Engineer: A loop phenylalanine stands out in this site on a bacterial YqcC-like domain-containing protein. The target sequence is: MSDAVKYLLIQLETELQQRQLWSSVPASDVAMASEMPFCCDTLRLEQWLQFIFLPKIQALLAAQRPLPTNVSILPMAEEAFKTYGQRMTPLLQIIHRLDQTFSGDV

The starting design, a 79-residue minibinder, is: GDDDDDEDNPEKARRVADFVFREFPFMRFYIELQYAEEGPLSERAMQRKALRAGKLWLQFLLRKSPDDPLTQRLRRVLQ

Modelled complex:
Amino acid sequence: MSDAVKYLLIQLETELQQRQLWSSVPASDVAMASEMPFCCDTLRLEQWLQFIFLPKIQALLAAQRPLPTNVSILPMAEEAFKTYGQRMTPLLQIIHRLDQTFSGDV
Amino acid sequence: GDDDDDEDNPEKARRVADFVFREFPFMRFYIELQYAEEGPLSERAMQRKALRAGKLWLQFLLRKSPDDPLTQRLRRVLQ
């Protein structure tokens, strides 16, 4: 379980970089402080994944703390990337596996 | 009335949380991730967070999909 999650996080980061969705510039403090769910008013989904999701999951893994359950990123990702066509299929597949792994799906 | 007096109505918070987590499953994930470093939230704390997240999400949905039946159902539940 923990190793499977670590592997999926590496795949997610690599695919975001391959699609040129990984930013080399940090998000502003104001954007990161948004009170809206998923910072939906200040961050694109790929920025939320890079700047909030990945660091938080990595920190929980390093501290051996419980991971979130009932994860459902895929519907948001399908909406966010709907205009990119088939080239986003690998990214969506990685996200689908993340959702399944965190939710305890077999 | 219906301001941020969530502590005054635990039954409403429970009903709103049940609706929000059923109709917007990603919201439980958001709350769990937001507070993951603090450890598991109590049921009551989770319900309070769901109520606040639901209010914020309604603001978003009213701008993006005001006529969607789900938006209006969330509005009614929060009333």
């Amino acid at each position: 379980m923990s190793d499977a999650v670590k592997y999926l996080l590496i795949q997610l980061e690599t695919e975001l970089q391959q699609r040129q969705l990984w930013s080399s510039v940090p998000a502003s403090d104001v954007a990161m402080a948004s009170e809206m769910p998923f910072c939906c008013d200040t961050l694109r989904l790929e920025q939320w994944l890079q700047f909030i999701f990945l660091p938080k999951i990595q920190a929980l893994l390093a501290a051996q703390r419980p991971l979130p359950t009932n994860v459902s990123i895929l519907p948001m990702a399908e909406e966010a990337f709907k205009t990119y066509g088939q080239r986003m299929t690998p990214l969506l597949q990685i996200i689908h596996r993340l959702d399944q792994t965190f939710s305890g799906d077999v | 009335g219906d301001d941020d007096d969530d502590e005054d109505n635990p039954e409403k918070a429970r009903r709103v949380a049940d609706f929000v987590f059923r109709e917007f499953p990603f919201m439980r994930f958001y709350i769990e991730l937001q507070y993951a470093e603090e450890g598991p939230l109590s049921e009551r704390a989770m319900q309070r967070k769901a109520l606040r997240a639901g209010k914020l999400w309604l603001q978003f949905l009213l701008r993006k999909s005001p006529d969607d039946p789900l938006t209006q159902r969330l509005r009614r539940v929060l009333q």

Analyst: All structures and binding effects here come from computation, not measurement. That phenylalanine is the target's F38. Binder helix 3 lies across it and the target's helical W48, F53, I57 and L60, while binder helix 4 meets the target loop from E35 to C40. Each step is compared with the reference, the best design so far.

Engineer: Tell me plainly whether E37D, in binder helix 3, helps or harms binding.

Analyst: Neither, really, in the prediction. The shorter aspartate keeps the backbone hydrogen bond to target R65 and adds a salt bridge with target K56. Pairing charges means displacing water, which may cancel the gain. The reference stays.

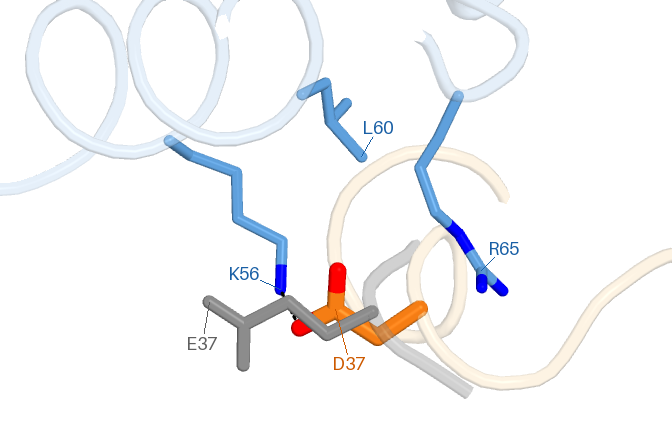
E37D is shown with the old side chain gray, the new one orange, and target K56, L60 and R65 blue. Throughout, dashed lines are the polar contacts of just the one model drawn; only those that persist from model to model count as bonds in the text.

Engineer: If F26Y were made in helix 3, would binding suffer?

Analyst: No, predicted binding would actually improve. Phenylalanine rests against target F38 and M76; tyrosine keeps both and also reaches S72 and P75. The hydroxyl may extend the ring's fit, though no hydrogen bond appears. F26Y enters the reference.

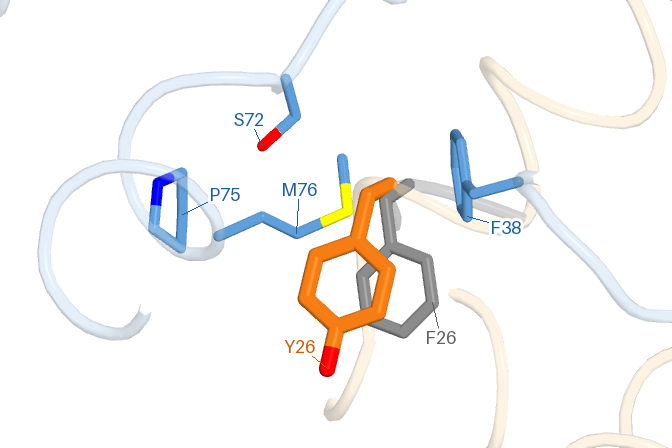
F26Y is shown beside target F38, S72, P75 and M76.

Engineer: With that tyrosine in place, does binding go down after E37D?

Analyst: No, it is predicted to stay level. Either acid bonds to target R65 through its backbone, which needs no particular side chain, and this time no salt bridge forms. The binder keeps E37.

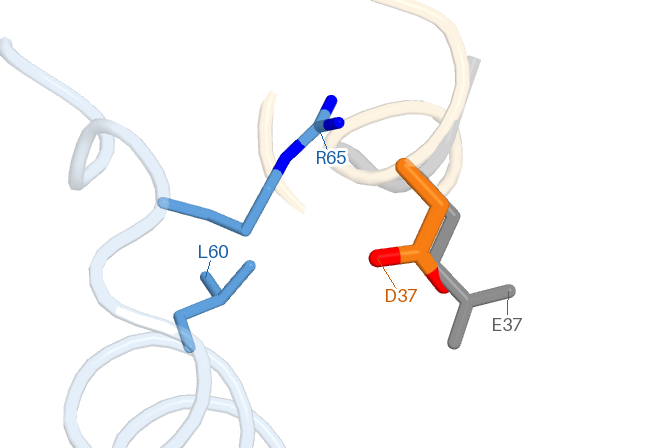
E37D is shown near target L60 and R65.

Engineer: Does F29G, in helix 3, reduce affinity for the target?

Analyst: No, computed affinity seems to increase. The binder gives up a ring touching target F38, W48, F53, V71 and I73, and the glycine forms a backbone-to-backbone hydrogen bond with target N70. Glycine usually destabilises a helix, but here removing bulk may let the two main chains meet. F29G is carried forward.

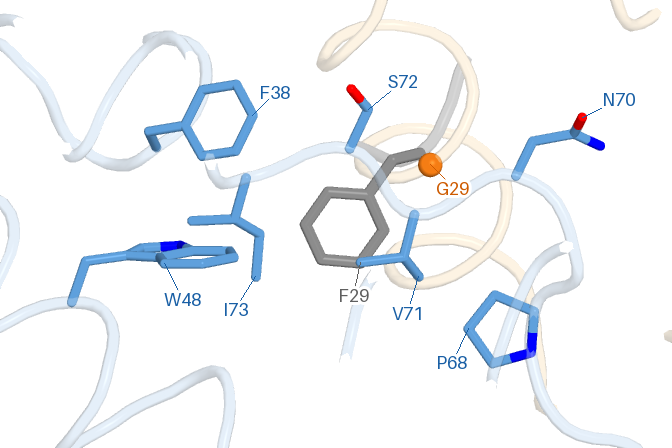
F29G is shown among target F38, W48, N70, V71 and I73.

Engineer: Help me understand how Y30F, next along the helix, affects recognition of the target.

Analyst: Modelled recognition suffers. Both rings lie against target P37 and F38, and binder L56 even gains contact with target E35, so the contacts don't explain the loss. The polar hydroxyl presumably contributes something, and Y30 stays.

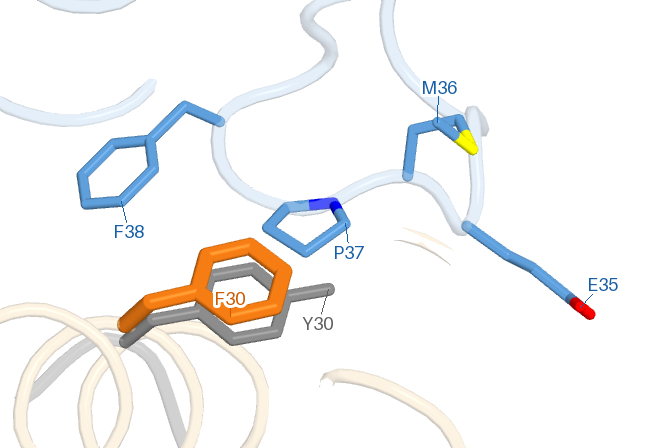
Y30F is shown with target E35, M36, P37 and F38.

Engineer: Does M27F, also in helix 3, weaken the interaction?

Analyst: No, the predicted interaction is essentially unaffected. The ring covers target P37 and F38 just as methionine does, while binder L33 loses touch with target W48. Either hydrophobic side chain seems adequate, and the reference keeps M27.

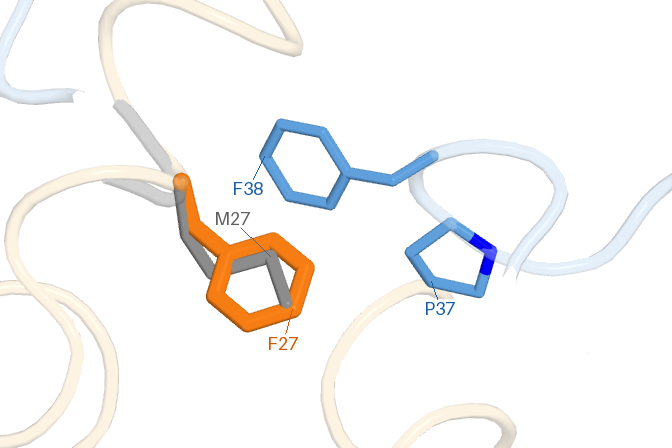
M27F is shown against target P37 and F38.

Engineer: Does L33Y, in helix 3, help or harm?

Analyst: It harms predicted binding greatly. Leucine nestles among target W48, F53, K56 and I57. Tyrosine loses I57, adds I52 and P68, and hydrogen bonds to the I52 backbone, while binder E37 gains a salt bridge with target K56. I infer that the long, flat ring fits this hydrophobic patch too poorly for those additions to compensate. L33 stays.

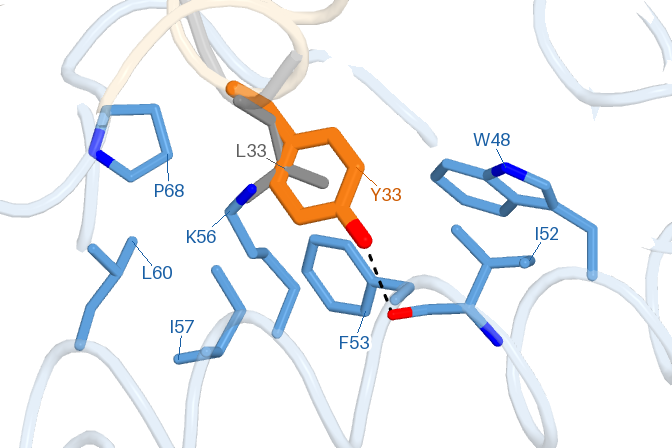
L33Y is shown among target W48, I52, F53, K56, I57 and P68.

Engineer: If F60Y were made in helix 4, would binding suffer?

Analyst: No, it is expected to hold steady. Either ring leans on target C40, and the added hydroxyl finds no partner on the target. The substitution is not retained.

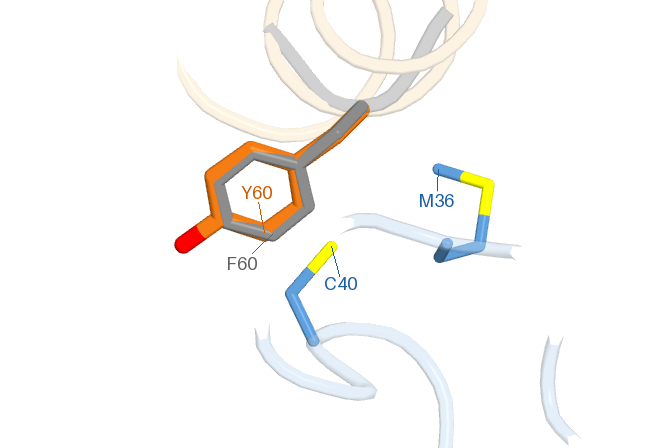
F60Y is shown near target M36 and C40.

Engineer: Back in helix 3, does binding go down after Y26H?

Analyst: Yes, predicted binding goes down sharply. Histidine still meets target F38 and M76 but trades P75 for S72, and binder E37 loses its backbone hydrogen bond to target R65. A smaller, more polar ring probably covers this nonpolar surface less well. Y26 remains.

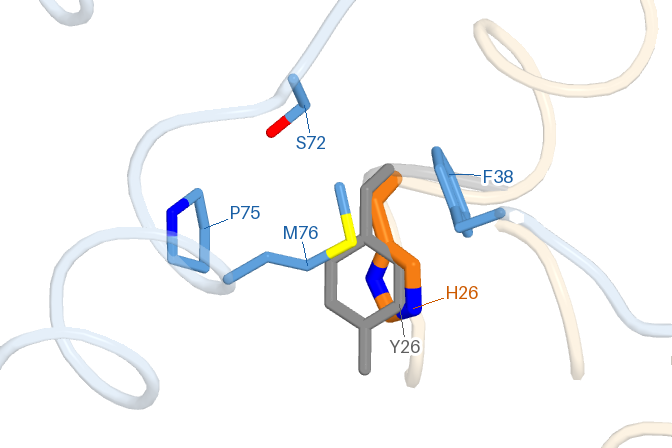
Y26H is shown beside target F38, S72, P75 and M76.

Engineer: Does Q34M, in the same helix, reduce affinity?

Analyst: No, modelled affinity seems to increase. Glutamine only grazes target K56, whereas methionine settles against both I52 and K56, and binder Y30 now reaches target W48. A flexible nonpolar chain plausibly suits the isoleucine and the lysine's hydrocarbon stem better than an amide does. Q34M joins the reference.

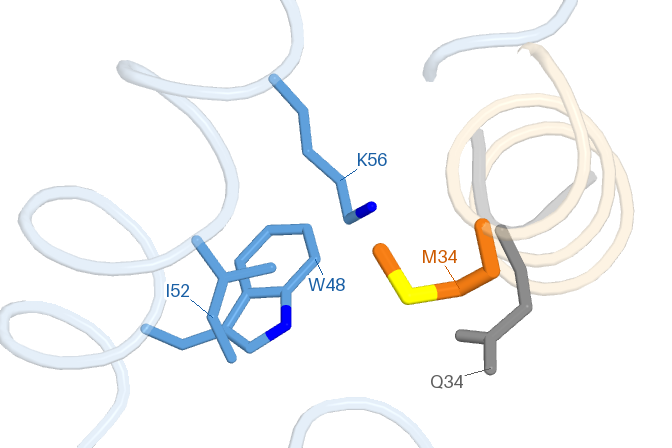
Q34M is shown with target W48, I52 and K56.

Engineer: What does L33F, right beside it, do to recognition?

Analyst: Recognition suffers badly in the prediction. Phenylalanine retains target W48, F53, K56 and I57 and swaps P68 for I52. Binder M34 gains a backbone hydrogen bond to target K56, but binder R28 leaves target N70 and binder E32 loses its bond to the target's T69 backbone. As with tyrosine, a ring seems too bulky, here perhaps nudging the helix off that loop. Leucine is kept.

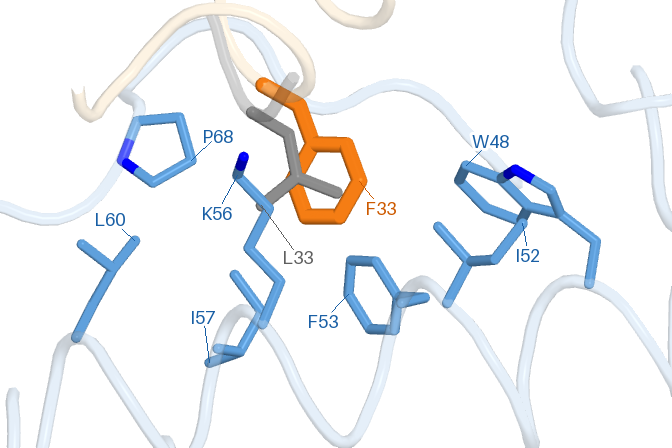
L33F is shown among target W48, I52, F53, K56, I57 and P68.

Engineer: Does Y26L weaken the interaction?

Analyst: Yes, it greatly weakens the computed interaction. Leucine keeps target F38 and M76 and adds S72, but binder M27 loses target F38 and binder W57 loses target C40. Hydrophobicity alone appears insufficient, as a short branched chain lacks tyrosine's broad face. The reference is unchanged.

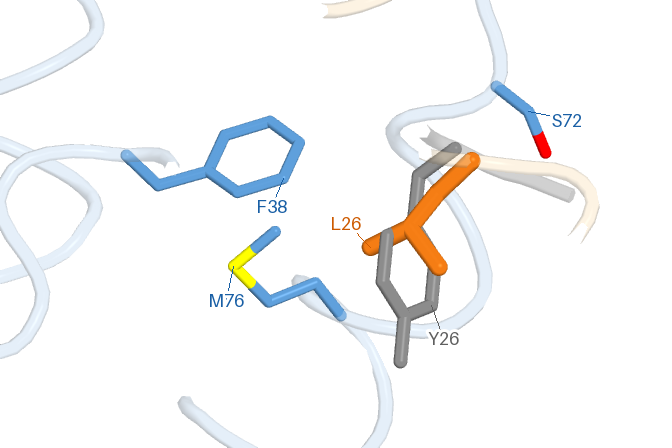
Y26L is shown near target F38, S72 and M76.

Engineer: Tell me whether A36L, further along helix 3, helps or harms.

Analyst: It harms binding, by the prediction. Alanine touches target L60; leucine adds target P68 and a backbone hydrogen bond to target R65. Those gains don't account for the decline, although crowding is possible. A36 stays.

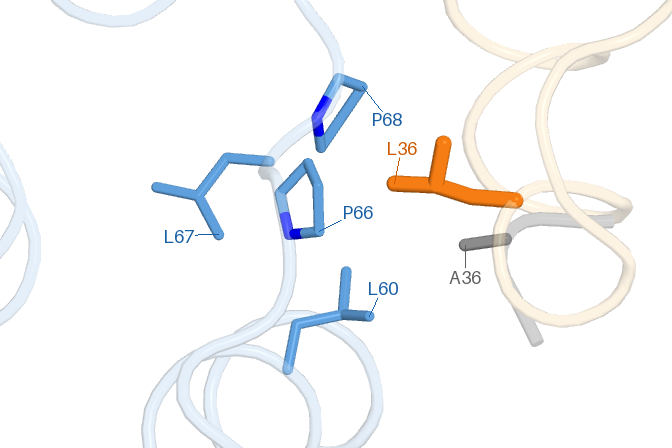
A36L is shown beside target L60, P66, L67 and P68.

Engineer: If G29F put the original residue back, would binding suffer?

Analyst: Yes, predicted binding would suffer. The ring recovers target F38, W48, F53, V71 and I73, but the backbone bond with target N70 disappears. Binder Y30 also loses target W48, and binder E32 its bond to the target's T69 backbone. This supports the idea that glycine makes room for its neighbours to engage. G29 remains.

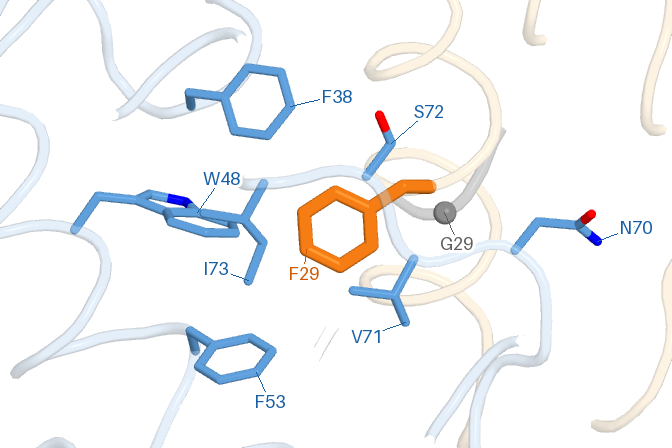
G29F is shown among target F38, W48, F53, N70, V71 and I73.

Engineer: After Y30Q, does binding go down?

Analyst: Yes, modelled binding drops steeply. Glutamine still touches target P37, F38 and W48, and even hydrogen bonds to the F38 backbone. Despite some gains elsewhere, binder Y26 loses target M76, binder M27 loses target F38, and binder E32 loses its bond to the target's N70 backbone. A slim amide probably cannot replace an aromatic face among these target rings. Y30 is retained.

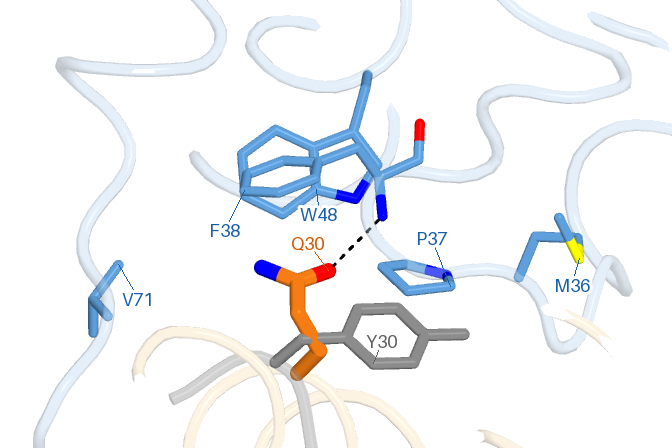
Y30Q is shown with target P37, F38 and W48.

Engineer: Does L56F, in helix 4, reduce affinity?

Analyst: Yes, predicted affinity seems to decrease. Leucine sits on target M36 and P37, and phenylalanine keeps both while extending to E35. No contact is lost, so the cause is unclear; a rigid ring may sit less comfortably by that acidic residue. The binder keeps L56.

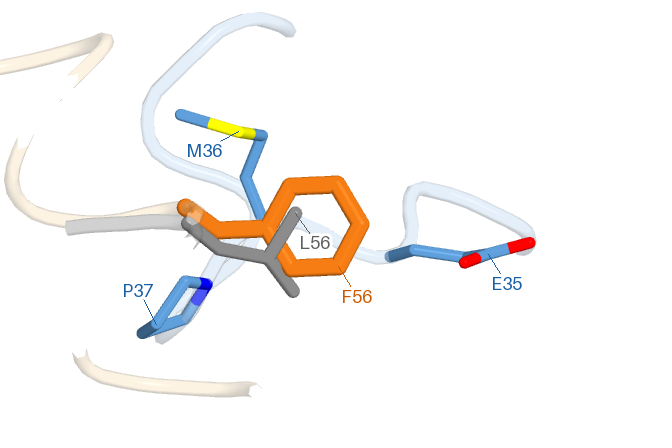
L56F is shown against target E35, M36 and P37.

Engineer: How does Y26R affect recognition?

Analyst: Computed recognition suffers severely. Arginine reaches target F38 and M76 as tyrosine does, but binder M27 loses target F38 and binder L56 loses target P37. Placing a charge against nonpolar residues is probably costly, and a new salt bridge from binder E37 to target K56 does not offset the damage. Tyrosine stays.

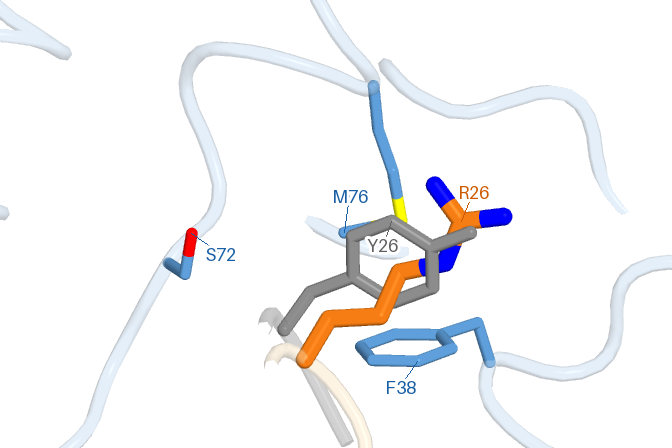
Y26R is shown beside target F38, S72 and M76.

Engineer: Does Y30W weaken the interaction?

Analyst: No, the modelled interaction is essentially unaffected. Tryptophan covers target P37, F38 and W48 like tyrosine, although binder M27 slips off target F38 and binder M34 off target I52. Both side chains combine a large aromatic surface with a polar group, which may be what this position needs. The reference keeps Y30.

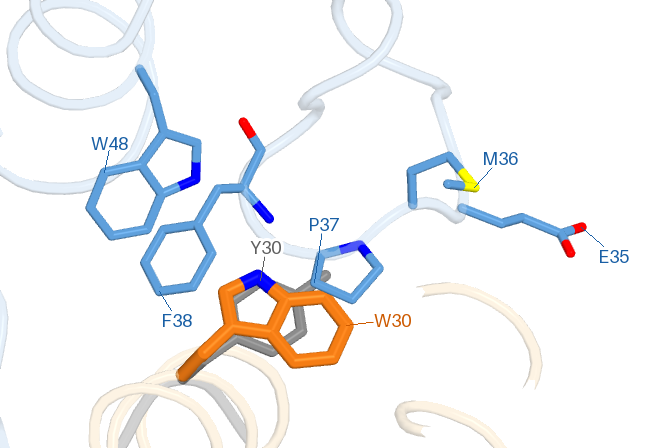
Y30W is shown with target P37, F38 and W48.

Engineer: Which design comes out best overall?

Analyst: The one carrying F26Y, F29G and Q34M. It is predicted to bind far better than the start, and its interface is modelled with confidence. Its sequence is: GDDDDDEDNPEKARRVADFVFREFPYMRGYIELMYAEEGPLSERAMQRKALRAGKLWLQFLLRKSPDDPLTQRLRRVLQ

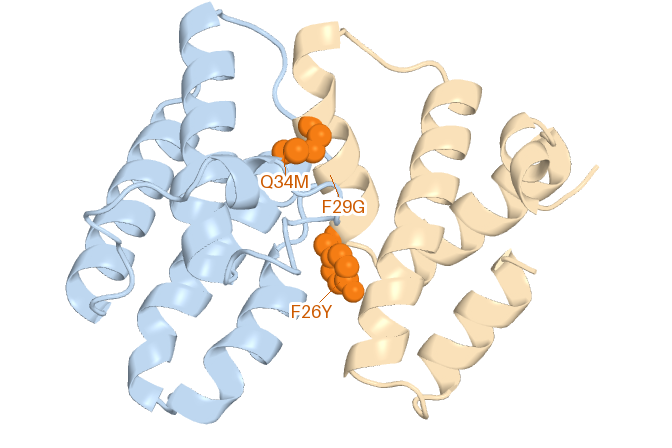
The whole final complex is shown with the target pale blue, the binder pale orange, and the side chains that differ from the start as orange spheres.

Engineer: So what does this target want from a binder?

Analyst: The predictions favor a closely fitted helix 3. Binder position 26 prefers tyrosine against target F38 and M76, and position 30 takes tyrosine or tryptophan against target P37, F38 and W48. Glycine at binder position 29 allows a backbone bond with target N70, while binder E32 bonds to the same loop. Leucine at binder position 33 fits the patch around target W48, F53 and I57, methionine at 34 covers target I52 and K56, and alanine at 36 suffices beside target L60.

In helix 4, binder R52 pairs with target E35, and binder L56, W57 and F60 cover the target loop from M36 to C40, though no step varies R52 or W57. Binder positions 27, 37 and 60 tolerate the similar residues tried.

The predictions disfavor histidine, leucine or arginine at binder position 26, glutamine at 30 and aromatic rings at 33 most strongly, followed by phenylalanine at 29, 30 or 56 and leucine at 36. Several of these add contacts and still lose predicted affinity, so judge a side chain by its fit and by what its neighbours keep.